Mutating a nanobody against a fungal acylphosphatase

The target was an acylphosphatase from the fungal family Teratosphaeriaceae, possibly a single domain of the full protein. The site was a largely helical surface with a neighbouring loop and strand, and the binder was a nanobody (VHH) of 117 residues.

Target sequence: MSKRITYKVEGDVQGVNYRSFAVQKANGLNITGWAKNESDGTVGGEAQGDASSIDKFVEHLRMGPSAAKVSKVDHSDIETKNSDNGFER

Starting nanobody: EVQLVESGGGLVQPGGSLRLSCVGSGRISSDAILGWYRQAPGQEPEFLARIFSLGYLEYADSVKGRFTISRDLAKSTVYLQMDYLKPEDTAVYYCNALDLRTGEYAWGQGTQVTVSS

All structures and binding outcomes here were computed, and none was measured. Numbering runs sequentially along each chain, without an antibody scheme.

In the starting model, binder I33 (CDR1), R50 and F52 (CDR2), and L98 (CDR3) gathered around target M63. Binder F52, L54 and Y56 lay along target D55, K56, E59 and H60, with S53 and L54 hydrogen-bonding to E59. Binder L100 rested against target R62. Salt bridges joined binder D31, E58 and E104 to target R62, K25 and K69, respectively. Each step mutated the incumbent, meaning the best nanobody so far.

1. The first step was L54→S + R101→K. Binder L54 had packed against target D55 and E59, with a backbone hydrogen bond to the latter, while R101 in CDR3 had no stable contact. The variant's predicted affinity sank far below the incumbent's. It had no reliable bound pose, so there were no new contacts to inspect, and the effects of shrinking the leucine and exchanging the basic residue could not be separated.

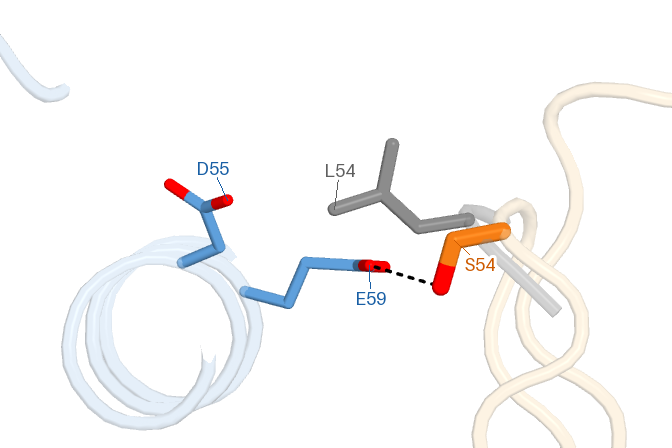
Binder L54→S beside target D55 and E59, with the old side chain gray, the new one orange and target residues blue. Here and below, any dashes link polar atoms that lie close in one sampled model; the text counts only contacts that most of the models share.

2. I33→L + E58→D altered an isoleucine touching target M63 and the glutamate paired with target K25. The computed binding call was a large loss, and the variant could not be placed with confidence. Both mutations preserved chemical class, which suggested that geometry mattered: leucine branches at a different carbon, and aspartate has a shorter reach than glutamate.

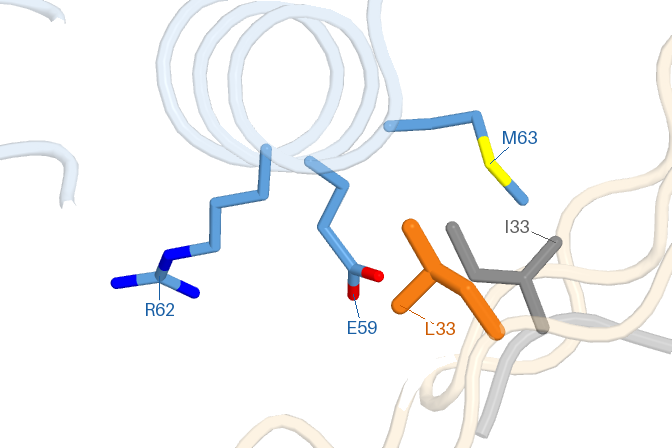
Binder I33→L with target E59, R62 and M63.

3. A32→Y + G103→Y put tyrosines at a CDR1 position without lasting contact and a CDR3 position that only grazed target V70. The pair was predicted to benefit binding, and it was carried forward in the new incumbent. Y103 lay against target R62, V70, S71 and K72, although the salt bridge from binder D31 to R62 disappeared. Y32 found no steady partner. The broad ring at 103 was therefore the likelier contributor, though this step did not isolate it.

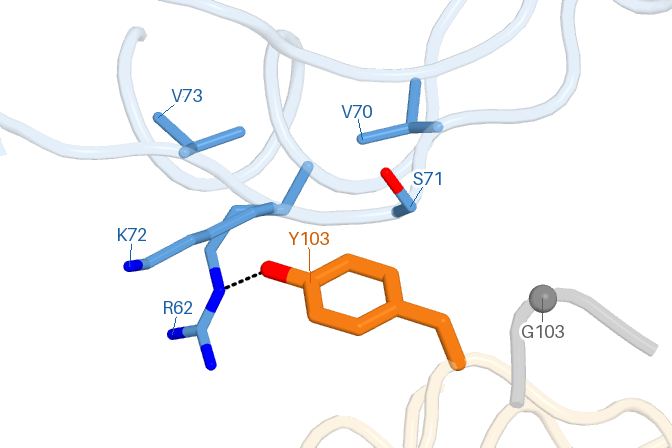
Binder G103→Y with target R62, V70, S71 and K72.

4. L54→H + Y103→E replaced the leucine beside target D55 and E59 and the tyrosine covering target R62 and V70 to K72. Modelled affinity fell well below the incumbent's, and no dependable pose emerged. Glutamate might have seemed a good partner for the nearby arginine and lysine, but any attraction apparently failed to offset the other effects of the pair.

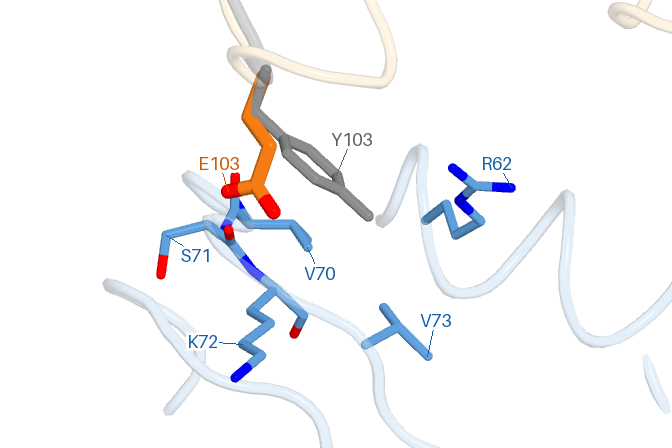
Binder Y103→E, overlaid on the earlier pose, near target R62, V70 and K72.

5. L54→T + Y103→D put smaller residues at the same positions, facing target D55 and E59 and the patch around target V70. The predicted call was a heavy loss, with the binding arrangement unresolved. Aspartate offers little of a ring's packing surface and is costly to strip of water, although the threonine could also have contributed.

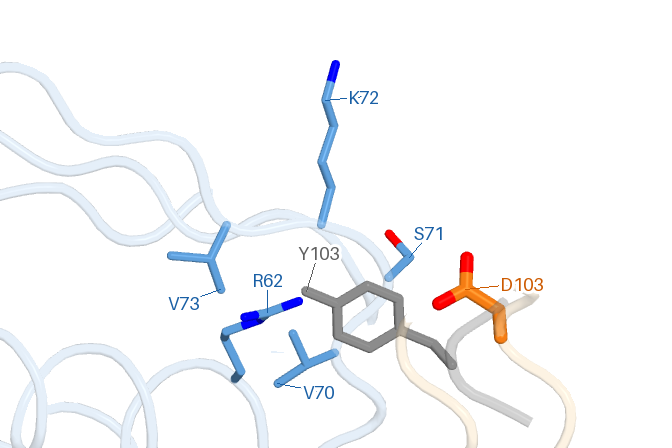
Binder Y103→D on the earlier pose, with target R62, V70 and K72.

6. Y56→H + E58→Y changed the CDR2 tyrosine lying on target K56 and H60 and the glutamate bridging to target K25. Relative to the incumbent, this was expected to be strongly detrimental. No trustworthy complex was obtained. Tyrosine could not supply the charge for a salt bridge, and histidine offered a smaller, more polar ring, so either might have been responsible.

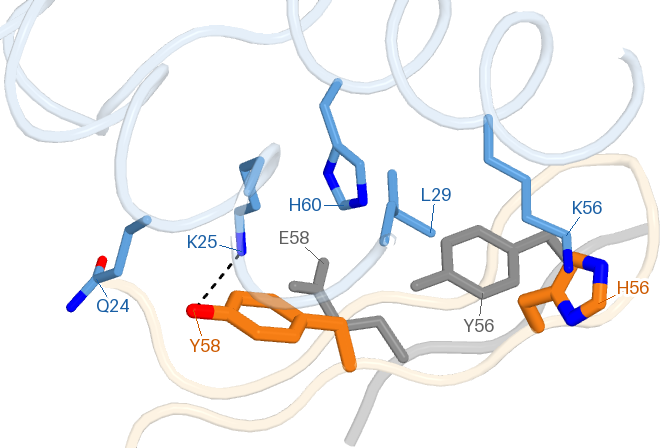
Binder Y56→H + E58→Y with target K25, K56 and H60.

7. I33→L + R50→Y mutated residues that both leaned on target M63. Predicted affinity dropped far beneath the incumbent's, leaving no credible pose. A differently branched side chain and a rigid ring in place of flexible arginine may have distorted the space around the methionine. I33→L had also appeared in step 2, but likewise with a partner.

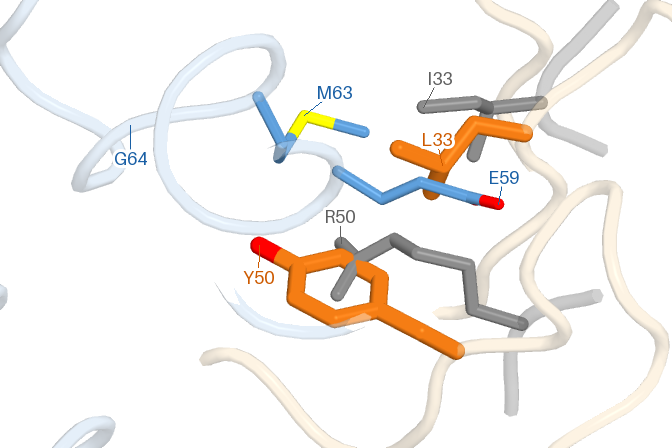
Binder I33→L + R50→Y with target E59, M63 and G64.

8. R101→E + Y103→D added acids to CDR3, where R101 had no persistent contact and Y103 covered target R62 and V70 to K72. The modelled call was a large loss, without a reliable placement. Making the loop more negative evidently did not suffice to engage this basic patch, perhaps because the fit depended more on packing than on net charge.

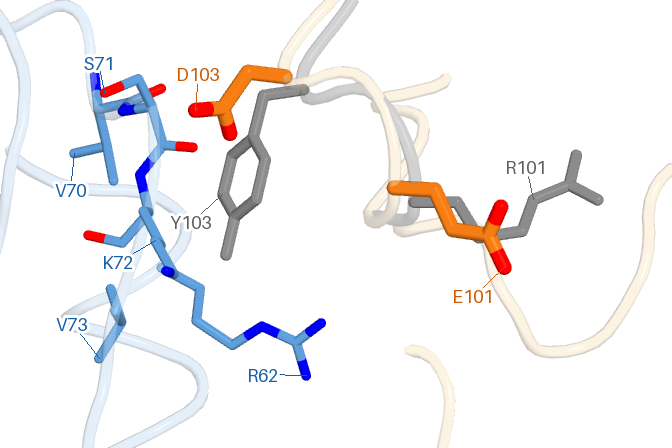
Binder R101→E + Y103→D on the earlier pose, near target R62, V70 and K72.

9. L54→H + Y56→T altered the CDR2 residues resting on target D55 and E59 and on target K56 and H60, respectively. The combination was predicted to harm binding severely, and its pose was uncertain. Threonine probably could not span the helix surface as tyrosine had, but the histidine's share remained unknown.

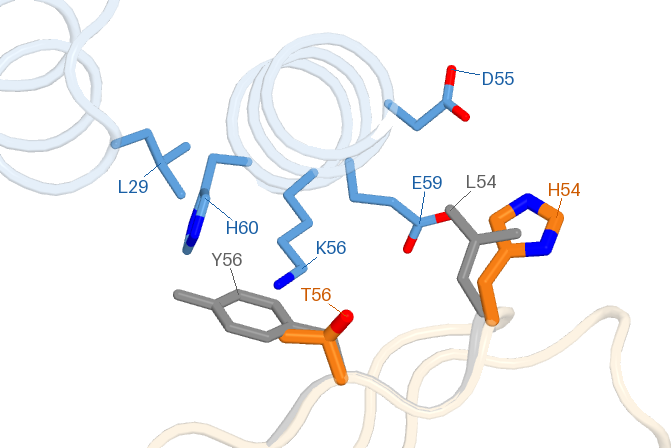
Binder L54→H + Y56→T on the earlier pose, with target D55, K56, E59 and H60.

10. I28→L + Y103→G changed a CDR1 residue with no steady contact and removed the ring from target R62 and V70 to K72. Computed affinity fell below the incumbent's. L28 remained without a stable partner, G103 merely brushed target K69 and V70, and binder E104 formed a salt bridge with K69. Since Y32 was still present, this supported the inference that Y103 had helped in step 3.

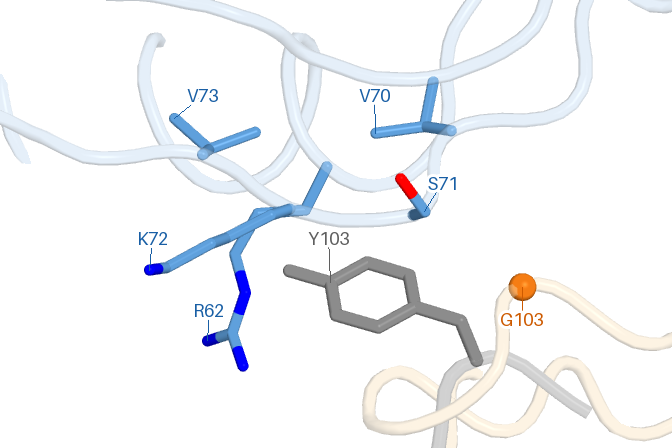
Binder Y103→G with target R62, V70, S71 and K72.

11. L100→V + Y103→S shortened CDR3 residues that both touched target R62, the tyrosine also reaching V70, S71 and K72. The predicted binding call was a loss. V100 hardly reached R62, and S103 packed only against target S71. The smaller side chains still allowed a pose but covered less of the target, which plausibly explained the decline.

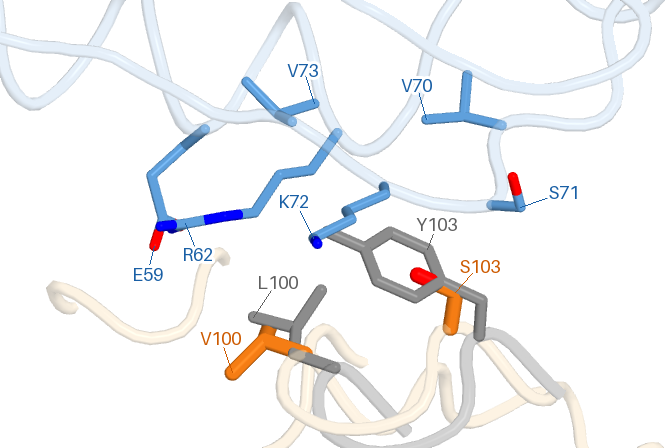
Binder L100→V + Y103→S with target R62, V70, S71 and K72.

12. I33→V + F52→Y trimmed a carbon from the residue on target M63 and added a hydroxyl to the ring on target E59 and H60. These mutations were expected to be highly detrimental, and no convincing pose was found. So large a response to such modest changes suggested a close fit, with little tolerance for a gap, an extra polar group, or both.

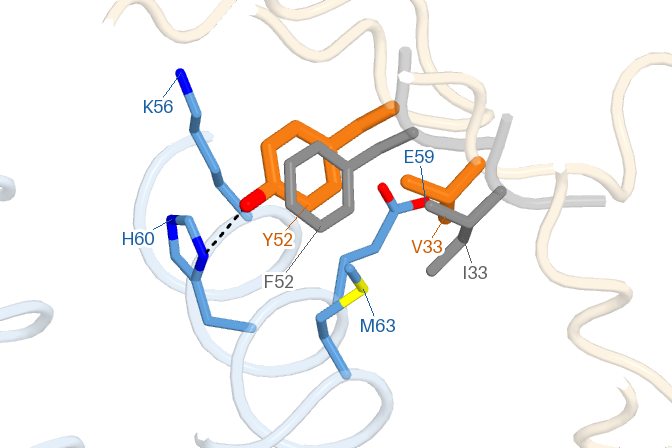
Binder I33→V + F52→Y with target E59, H60 and M63.

13. I33→T + Y103→D placed a polar residue at the contact with target M63 and an acid at the contact with target R62 and V70 to K72. Predicted affinity ended far below the incumbent's, and the complex could not be modelled confidently. Both mutations removed nonpolar surface, possibly loosening separate parts of the interface at once.

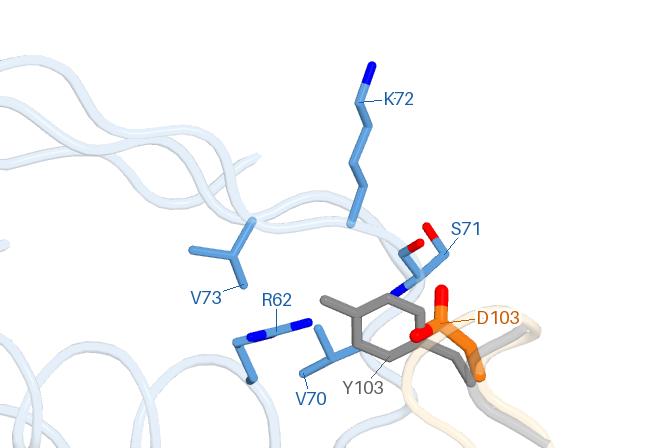
Binder Y103→D, set on the earlier pose, beside target R62, V70 and K72.

14. F52→R + Y56→D exchanged the rings on target E59 and H60 and on target K56 and H60 for charged side chains. The computed call was a steep loss, with no dependable pose. On paper, arginine could have paired with E59 and aspartate with K56. The result suggested that this helix was better served by aromatic packing, since even charged residues present hydrocarbon stems.

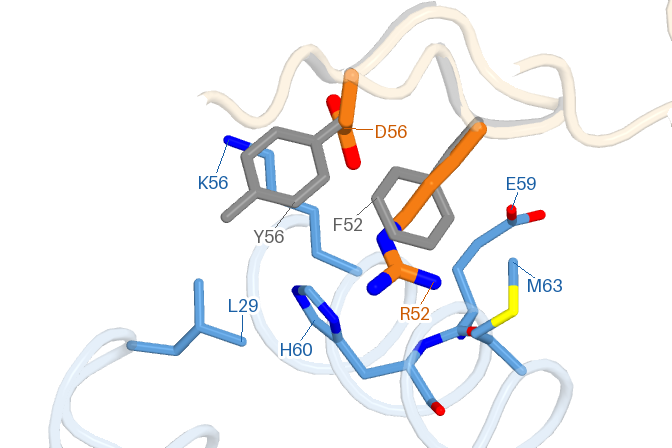
Binder F52→R + Y56→D on the earlier pose, with target K56, E59, H60 and M63.

15. I28→L + L54→S changed the CDR1 isoleucine that lacked stable contact and the leucine on target D55 and E59. The pair was predicted to be strongly beneficial, and both mutations joined the incumbent. S54 hydrogen-bonded to E59 through backbone and side chain, while L28 still had no steady partner. Binder Y103 left target R62 and S71 and gained hydrogen bonds to the backbone of target M63 and A68. Binder L100 also left R62, and binder R50 came near the like-charged target K25. A small hydroxyl donor plausibly suited E59, yet L54→S had been part of a loss in step 1, as had I28→L in step 10. Their value apparently depended on the surrounding sequence, perhaps on Y103, which both earlier variants lacked.

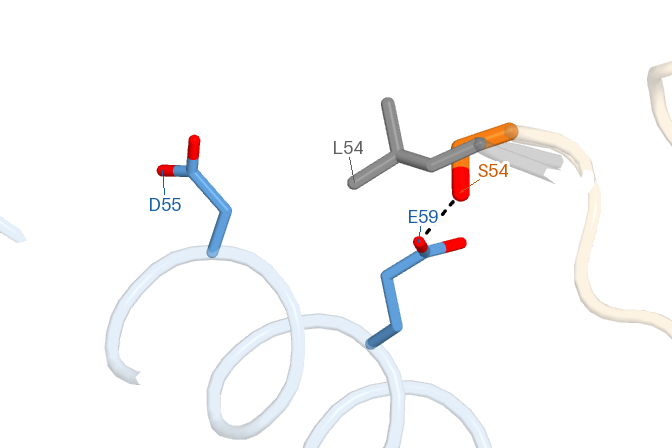
Binder L54→S with target D55 and E59.

16. E58→S + L98→V shortened the glutamate that paired with target K25 and now touched H60, along with the leucine on target M63. The variant's modelled affinity sank far below the incumbent's, and no reliable pose remained. Losing the acid may have left binder R50 and target K25 repelling each other without compensation, while valine may have fallen short of the methionine.

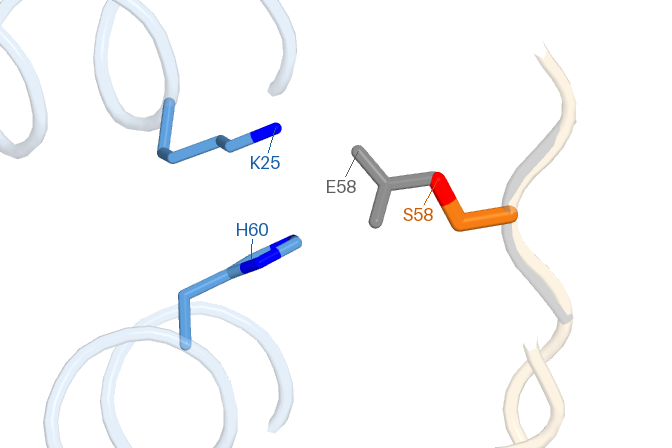
Binder E58→S on the earlier pose, with target K25 and H60.

17. S29→T + Y103→D involved a CDR1 serine without lasting contact and the tyrosine that now packed against target M63, A68, K69 and V70 while hydrogen-bonding to the backbone there. The predicted call was a major loss, with no secure placement. Aspartate was the likelier cause, as it could neither match the ring's reach nor donate a hydrogen bond as the hydroxyl could.

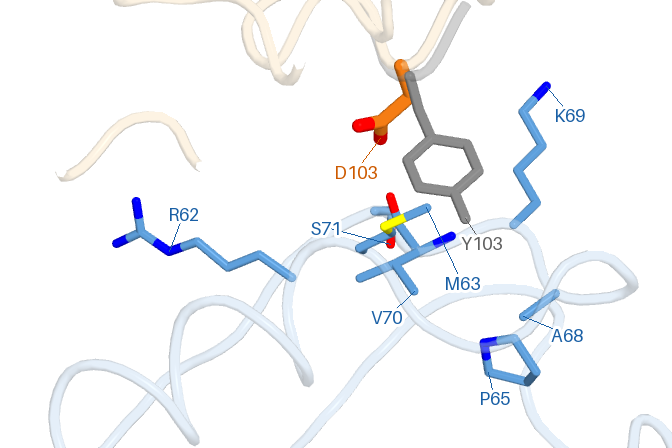
Binder Y103→D on the earlier pose, with target M63, A68, K69 and V70.

18. R50→L + S53→N replaced the arginine that lay on target M63 near K25 and a serine that by now only skimmed target E59. The pair was expected to be very detrimental, and it yielded no confident model of the complex. Any relief of charge repulsion was apparently outweighed. Arginine's long stem may have been needed, or asparagine may have crowded the loop, but the contacts did not settle this.

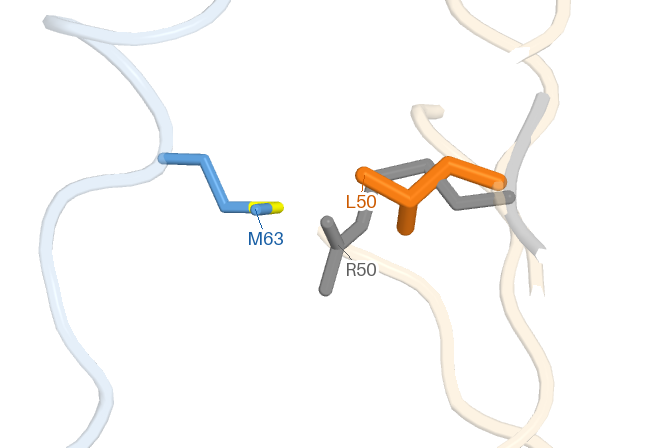
Binder R50→L with target M63.

The best design overall came from step 15 and carried I28→L + A32→Y + L54→S + G103→Y. Its predicted binding was far better than that of the starting nanobody, with moderate confidence in the modelled interface.

Final nanobody: EVQLVESGGGLVQPGGSLRLSCVGSGRLSSDYILGWYRQAPGQEPEFLARIFSSGYLEYADSVKGRFTISRDLAKSTVYLQMDYLKPEDTAVYYCNALDLRTYEYAWGQGTQVTVSS

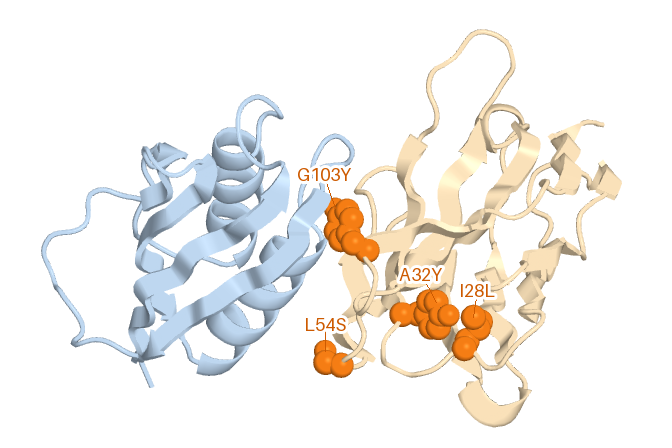
The whole final complex, with the target pale blue, the binder pale orange and side chains that differ from the start as orange spheres.

Taken together, the predictions favored a binder that enclosed target M63 with I33, F52, L98 and the long side chain of R50. Along the helix, they favored aromatic rings: F52 against target E59 and H60, and Y56 against target K56 and H60, with a hydrogen bond to the histidine. Glutamate at binder position 58 supplied the charge and reach for target K25. Serine at 54 suited target E59, at least alongside L28 and Y103. At 103, the preference was for tyrosine, whose ring covered target M63 and A68 to V70 and whose hydroxyl could bond to the target backbone.

The predictions disfavored variants that reshaped the residues around target M63, replaced the CDR2 rings or binder E58, or put a small or acidic residue at 103. Charges that merely looked complementary did not rescue variants that had lost aromatic packing. Because every step changed two residues, these preferences applied most firmly to combinations, and a mutation from a losing pair could still belong to a better design in another setting.